The site on this cytochrome c domain-containing protein from Alphaproteobacteria posed a problem of mixed chemistry. Its helices and loops placed leucine, valine, proline and tryptophan among acidic and polar side chains, so a binder had to cover nonpolar surface without leaving the neighboring polar groups stripped of water and unpaired.

Target sequence: MKMRRVLATIAVLSLAQNRVLAQEMSYGETEFLASCAVCHGEDGKGHGPLAPELVRQPADLTRLSDRNGGDFPYNRVFAVIDGRYTVPGHGNREMPVWGRQFLEQDVKMYGPSGGEILTTERIHELTGYVQSIQR

Starting minibinder, 63 residues: MTRQELFARYLAENAVFLLATVRAQRGPDDYEALRRARRRVVGYLRRQGVPEDLIRLAVRLRR

Co-folded model of the target and the binder:
Amino acid sequence: MKMRRVLATIAVLSLAQNRVLAQEMSYGETEFLASCAVCHGEDGKGHGPLAPELVRQPADLTRLSDRNGGDFPYNRVFAVIDGRYTVPGHGNREMPVWGRQFLEQDVKMYGPSGGEILTTERIHELTGYVQSIQR
Amino acid sequence: MTRQELFARYLAENAVFLLATVRAQRGPDDYEALRRARRRVVGYLRRQGVPEDLIRLAVRLRR
Repeated sequence: MKMRRVLATIAVLSLAQNRVLAQEMSYGETEFLASCAVCHGEDGKGHGPLAPELVRQPADLTRLSDRNGGDFPYNRVFAVIDGRYTVPGHGNREMPVWGRQFLEQDVKMYGPSGGEILTTERIHELTGYVQSIQR
Repeated sequence: MTRQELFARYLAENAVFLLATVRAQRGPDDYEALRRARRRVVGYLRRQGVPEDLIRLAVRLRR
């Protein structure tokens, strides 16, 4: 009897928490959790569940402004996430080219022009979310 | 579409792309690292509430 009340309380709290998180999450946060957090962690600190299988430690995304003199390097972060037009040396295959992945998804839904617009907006949402978690 | 449904769709669509990062770093023949990576991705998908049928589809498309 007491254990059934505890289980019901836990279930109710879980449902309420899920509804609150879903209502409060921006598209940028949703995209981050779907694309980035498995490597960088939900907190962005570089210790996501896939990180132990990577050769190189994912960056701590919360320190980008601090490492850039206090200024968030928006255009650089956008370009790194996009990856389609920047070829950092010959060896940066450690992070997916999200501009290509998103474009492939979005052109299927909206055609070439609409897909490119949506892809660009998704990368802006991601970049803005990374900006919002700076310490 | 709800934020939860969008999240599940994005994560399922991206699972192959996320696993490709491990393959690129470790090489295609490090089967144990790839197997561990798949388990970690599946674990993350489950913790995020992705339906099991989407999880199975995502990992099956990974050859």

All structures and outcomes described here were computed, and none was measured. The binder met the target with its first two helices. Each candidate was made from, and compared with, the best design so far, called the incumbent.

## Candidate 1

Binder phenylalanine 7 was changed to tyrosine, and tyrosine 44 to methionine. On helix 1, Phe7 had rested against target Thr30, Leu33 and Ala34. On helix 2, Tyr44 had touched target Val38 and Pro49 and hydrogen-bonded to the Leu33 backbone.

Predicted binding was reduced. Met44 kept the nonpolar contacts but not the hydrogen bond, Tyr7 left target Thr30, and binder Glu13 lost its bond to target Gln105. The missing hydroxyl at position 44 may have mattered, though neither replacement was tested alone.

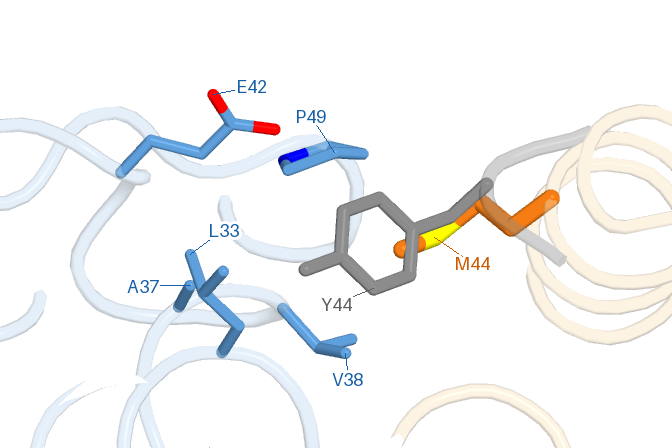
Tyrosine 44 to methionine, with the old side chain in gray, the new one in orange, and target residues including Leu33, Val38 and Pro49 in blue. Each close-up shows one of several predicted models, with close polar atoms joined by dashes; a bond that most other predictions lack is treated as absent in the text.

## Candidate 2

The only replacement was arginine 40 to phenylalanine, on helix 2. Arg40 had lain along target Pro49, Leu50, Pro52 and Glu53, with a hydrogen bond to the Pro49 backbone and a salt bridge to Glu53.

The calculation strongly disfavored it. Phe40 touched target Pro49 and Glu53 without either polar interaction. A rigid, bulky ring probably suited this acidic loop poorly.

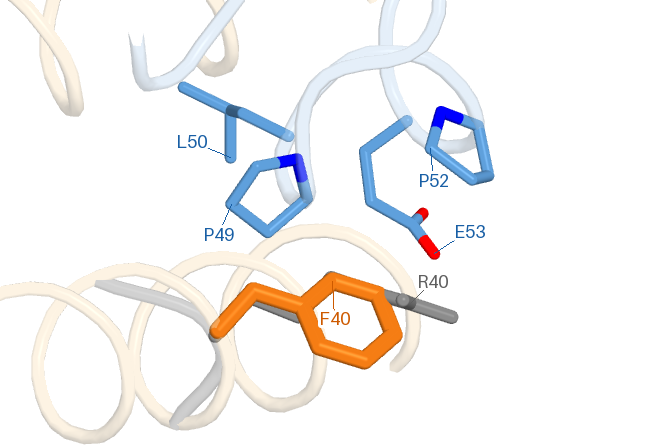
Arginine 40 to phenylalanine, beside target Pro49, Leu50, Pro52 and Glu53.

## Candidate 3

Tyrosine 31 to aspartate was paired with arginine 40 to alanine. Tyr31, on helix 2, had no lasting contact with the target, whereas Arg40 spanned the target loop from Pro49 to Glu53.

Predicted binding was essentially unchanged, and the incumbent stayed. Ala40 reached only target Pro49, and Asp31 remained outside the interface. Unless Asp31 compensated, the arginine's polar bonds were dispensable, which suggested that Phe40 had suffered mainly from its shape and bulk.

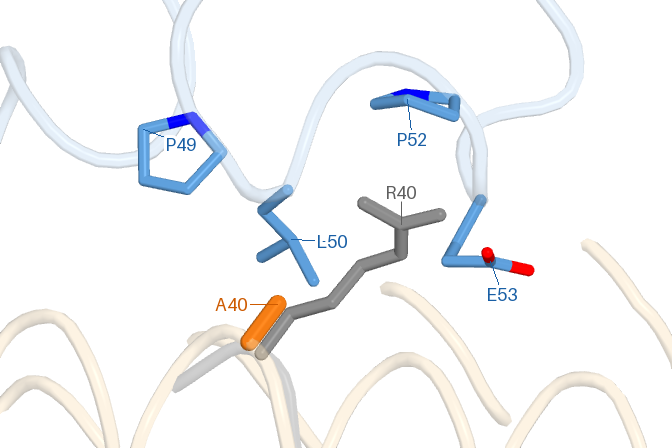
Arginine 40 to alanine, with target Pro49, Leu50, Pro52 and Glu53.

## Candidate 4

This candidate combined tyrosine 10 to phenylalanine, alanine 37 to serine and arginine 40 to methionine. Tyr10, on helix 1, had leaned on target Glu31 and Arg122. Ala37 and Arg40, on helix 2, had both met target Glu53.

The predicted effect was negative. Phe10 kept target Arg122 but exchanged Glu31 for Gln105 and Met109, while Ser37 and Met40 only grazed the loop. Since Arg40 had seemed dispensable, the shifted ring or the polar serine may have contributed, but the causes could not be separated.

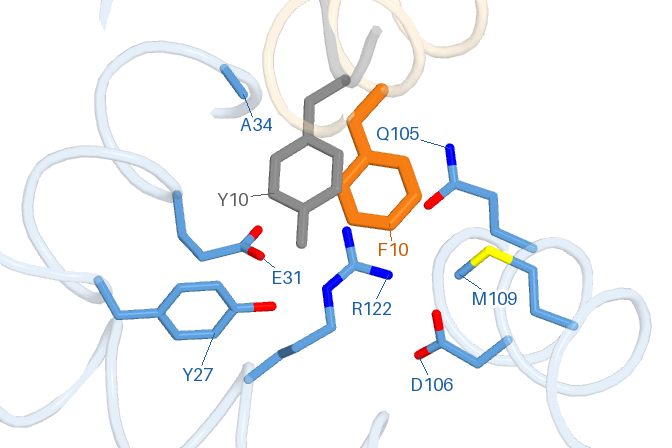
Tyrosine 10 to phenylalanine, among target Glu31, Gln105, Met109 and Arg122.

## Candidate 5

In the middle of helix 1, asparagine 14 was changed to tryptophan. Asn14 had hydrogen-bonded to target Ser35, Gln101 and Gln105 while lying against Trp98.

Predicted binding was weaker. Trp14 contacted target Trp98, Gln101, Phe102 and Gln105, but the hydrogen bonds were gone and binder Phe17 lost target Pro96 and Val97. The large indole apparently displaced a polar network and disturbed the packing nearby.

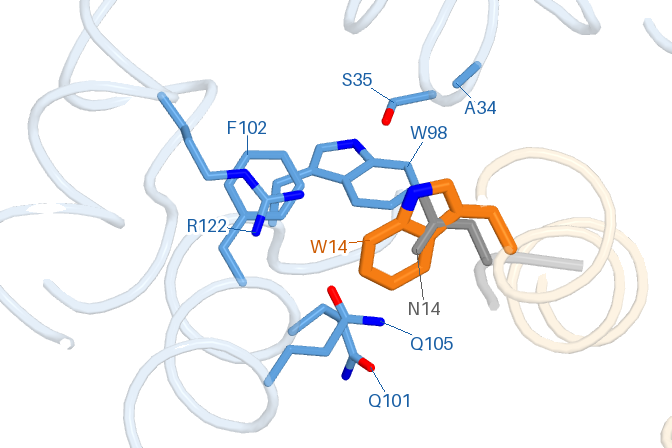
Asparagine 14 to tryptophan, near target Ser35, Trp98, Gln101, Phe102 and Gln105.

## Candidate 6

The replacement was leucine 11 to alanine, on helix 1, where Leu11 had faced target Ala34.

Predicted binding improved, and this candidate became the incumbent. Ala11 still touched target Ala34, and binder Arg3 now lay against target Tyr27. The new model also showed binder Asn14 bonding to the target's Ala34 backbone. A smaller side chain plausibly let the helix seat more closely.

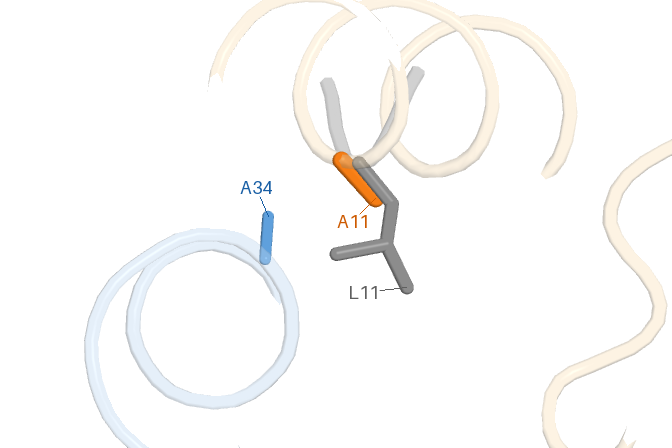
Leucine 11 to alanine, opposite target Ala34.

## Candidate 7

Helix 1 received arginine 3 to serine, asparagine 14 to glutamate and phenylalanine 17 to isoleucine. Arg3 had formed a salt bridge with target Glu24, bonded to the Met25 backbone and touched Tyr27 and Thr30. Asn14 had held its polar network, and Phe17 had covered target Pro96, Val97, Trp98 and Gln101.

The predicted effect was neutral, and nothing was carried forward. Ser3 kept the backbone bond, and Ile17 retained target Pro96 and Gln101. Glu14 bonded to target Gln105 and formed a salt bridge with Arg122, which may have offset the lost contacts.

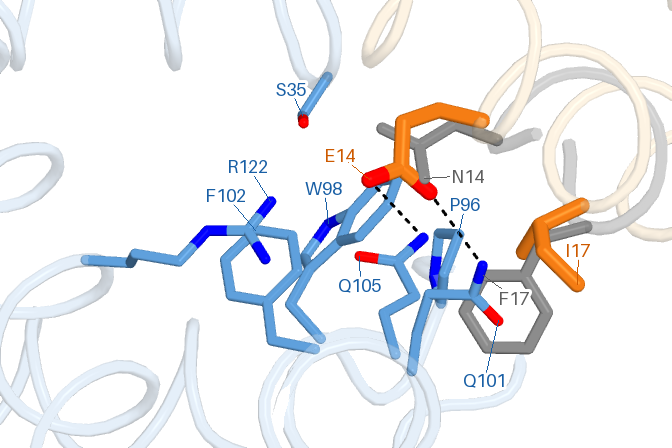
Asparagine 14 to glutamate and phenylalanine 17 to isoleucine, with target Pro96, Trp98, Gln101, Gln105 and Arg122.

## Candidate 8

The replacements were phenylalanine 17 to methionine, glutamine 25 to arginine and alanine 33 to isoleucine. Phe17 had covered the patch around target Pro96. Gln25, late in helix 1, had bonded to the backbones of target Val55 and Glu94, and Ala33, on helix 2, had brushed target Glu53.

Predicted binding stayed about level, leaving the incumbent in place. Met17 touched target Pro96 and Gln101, Arg25 lay against Val55 and Glu94 without the hydrogen bonds, and Ile33 remained marginal. Position 17 again appeared not to need an aromatic ring.

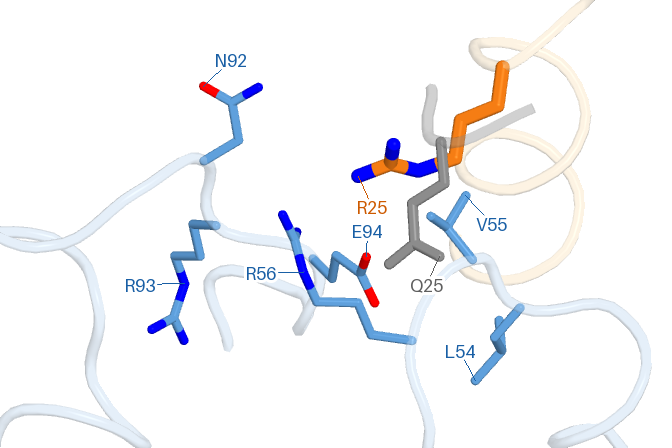
Glutamine 25 to arginine, near target Leu54, Val55 and Glu94.

## Candidate 9

On helix 2, arginine 47 was changed to methionine. Arg47 had only skimmed target Pro49.

The calculation showed no clear preference, so the incumbent was retained. Met47 made similarly faint contact with target Glu42, consistent with a rim position that contributed little.

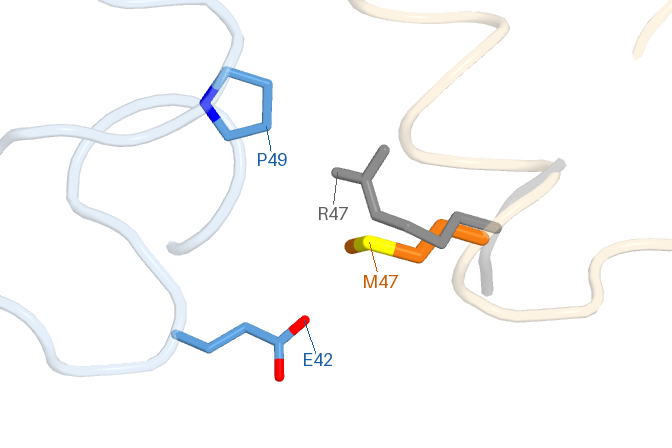
Arginine 47 to methionine, with target Glu42 and Pro49.

## Candidate 10

Phenylalanine 7 to isoleucine came with valine 22 to lysine and glutamine 25 to isoleucine, all on helix 1. Phe7 had covered target Thr30, Leu33 and Ala34, Val22 had met target Leu50, and Gln25 had bridged the target backbone at Val55 and Glu94.

Predicted binding was much weaker. Ile7 reached only target Thr30, Lys22 found no stable partner, and Ile25 scarcely met the loop. The binder shifted, forming new backbone bonds to target Glu53 and Val55. Lost nonpolar packing at both ends of the helix was a likely cause, though no single replacement could be blamed.

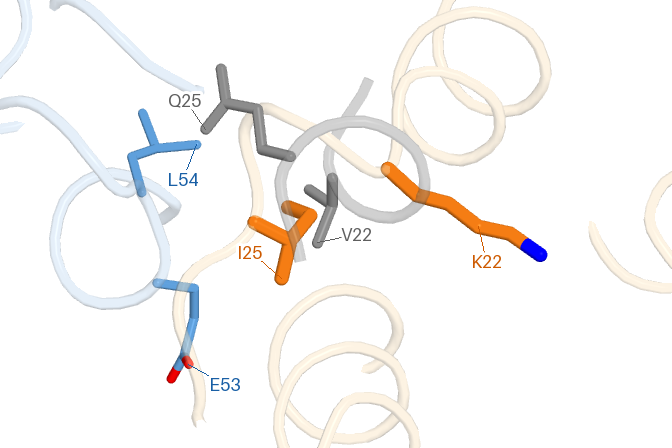
Glutamine 25 to isoleucine and valine 22 to lysine near target Glu53 and Leu54, with the old binder superimposed on the new pose.

## Candidate 11

Alanine 24 was changed to methionine. Near the end of helix 1, Ala24 had made no consistent target contact.

Predicted binding was effectively unchanged, and alanine was kept. Met24 reached target Glu94, but binder Gln25 lost its bond to that residue's backbone, so gain and loss may have cancelled.

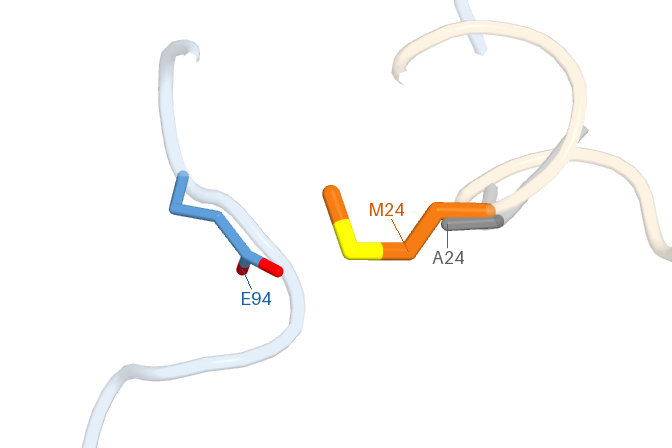
Alanine 24 to methionine, beside target Glu94.

## Candidate 12

Arginine 3 to phenylalanine was combined with valine 41 to tryptophan. Arg3 had engaged target Glu24, Met25, Tyr27 and Thr30, and Val41, on helix 2, had rested on target Leu50.

The predicted effect was strongly negative. Phe3 touched target Met25 and Thr30 but made neither the salt bridge nor the hydrogen bond. Trp41 left target Leu50 and only grazed Val38. The indole may have been too large for the valine's space, though either replacement could have caused the drop.

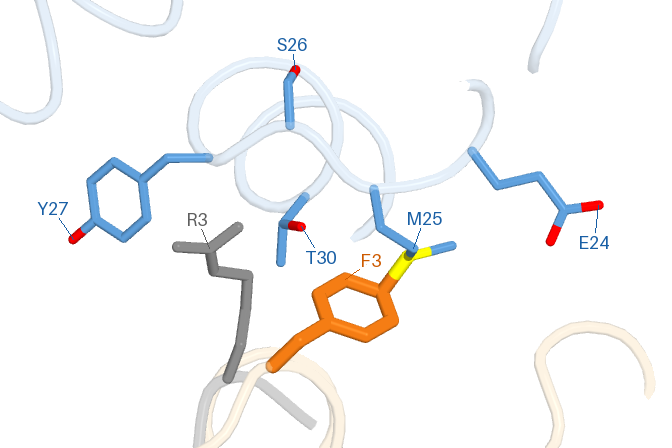
Arginine 3 to phenylalanine, with target Glu24, Met25, Tyr27 and Thr30.

## Candidate 13

Near the binder's amino terminus, methionine 1 was changed to isoleucine, leucine 6 to isoleucine and arginine 9 to leucine. Met1 had no regular partner, Leu6 had lain against target Tyr27, and Arg9 had brushed target Met109.

The calculation disfavored the set. Ile6 almost lost target Tyr27, Ile1 and Leu9 stayed clear of the target, and binder Arg3 lost its salt bridge to target Glu24. Isoleucine branches close to the backbone, which may have loosened this end of helix 1.

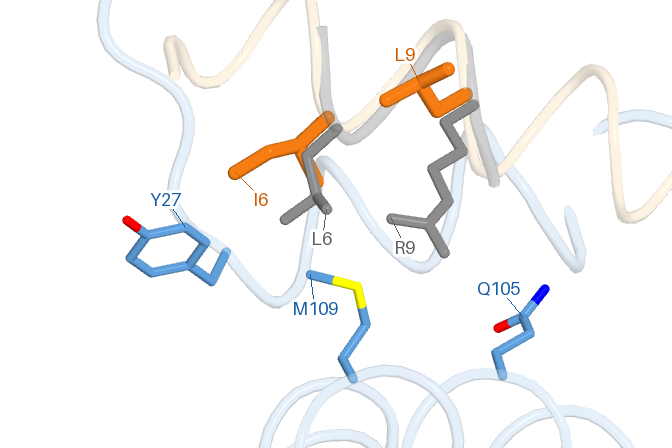
Leucine 6 to isoleucine and arginine 9 to leucine, with target Tyr27, Gln105 and Met109.

## Candidate 14

Tyrosine 10 to arginine was paired with phenylalanine 17 to valine. In the incumbent, Tyr10 had touched target Glu31, Gln105 and Arg122, and Phe17 had covered target Pro96, Val97, Trp98 and Gln101.

Predicted binding was stronger, and both replacements entered the incumbent. Arg10 formed salt bridges with target Glu31 and Asp106, although it sat near the like charge of Arg122. Val17 kept all the ring's partners except Val97. Either the charge pairing or a better fit of the compact valine could have explained the gain.

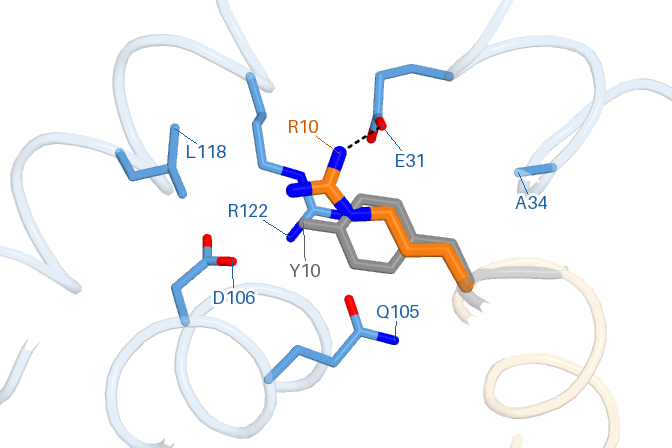
Tyrosine 10 to arginine, among target Glu31, Asp106 and Arg122.

## Candidate 15

The replacements were arginine 10 to tyrosine, glutamine 48 to arginine and arginine 62 to serine. Arg10 had paired with target Glu31 and Asp106, and Gln48, on helix 2, had hydrogen-bonded to target Glu42. Arg62, on helix 3, had lain outside the interface.

The calculation favored this candidate, which became the incumbent. Tyr10 returned to target Glu31 and Arg122, Arg48 formed a salt bridge with target Glu42 and lay against Leu33, and Ser62 found no partner. Arg48 offered the most direct explanation, but it was not isolated. The salt bridges at position 10 were evidently not required in this combination.

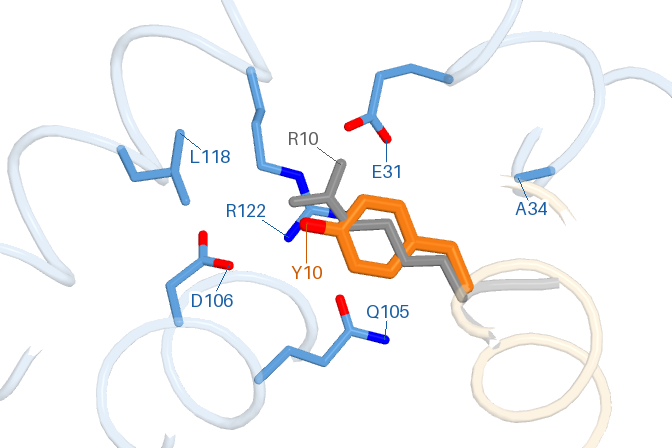
Arginine 10 to tyrosine, among target Glu31, Asp106 and Arg122.

## Candidate 16

Phenylalanine 7 was changed to valine. In the incumbent, its ring had rested on target Leu33 and Ala34.

Predicted binding was reduced. Val7 touched only target Thr30, and losses spread along the helix: binder Leu6 left target Tyr27, Tyr10 left target Glu31, and Asn14 lost its bond to the target's Ala34 backbone. Valine was probably too short to reach the patch that helped position helix 1.

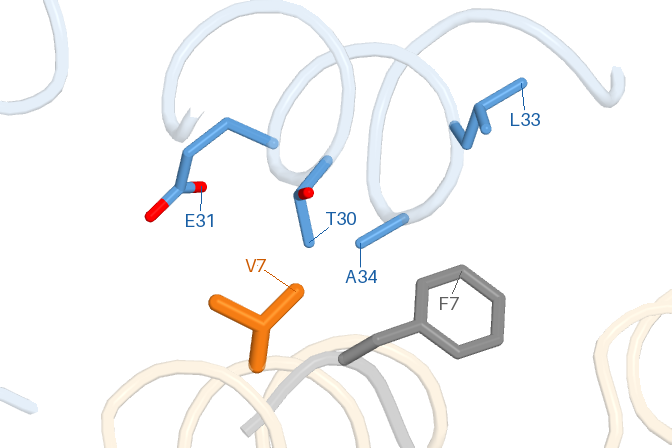
Phenylalanine 7 to valine, with target Thr30, Glu31, Leu33 and Ala34.

## What the predictions favored

Candidate 15 was the best overall, with far stronger predicted binding than the start. It carried leucine 11 to alanine, phenylalanine 17 to valine, glutamine 48 to arginine and arginine 62 to serine, and its interface was modelled with confidence.

Final sequence: MTRQELFARYAAENAVVLLATVRAQRGPDDYEALRRARRRVVGYLRRRGVPEDLIRLAVRLSR

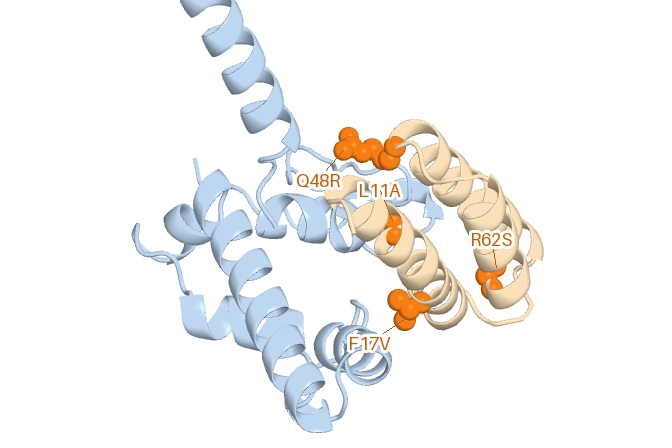
The final complex, with the target in pale blue, the binder in pale orange and the side chains that differ from the start as orange spheres.

On binder helix 1, the predictions favored phenylalanine at position 7 against target Leu33 and Ala34, a small residue at 11, and a polar side chain at 14 able to bond near target Ser35, Gln101 and Gln105. A single replacement supported each of these preferences. Evidence from combinations suggested that position 17 accepted smaller nonpolar residues over target Pro96, and that position 10 accepted tyrosine or arginine.

Elsewhere, the favored design had valines at 22 and 41 against target Leu50, tyrosine at 44 bonding to the target backbone, and arginine at 48 opposite target Glu42, although none was tested alone. The clearest things to avoid were bulky aromatics at binder positions 14 and 40 and a short, branched side chain at 7. Combinations containing lysine at 22, or phenylalanine at 3 with tryptophan at 41, were also strongly disfavored by the calculation.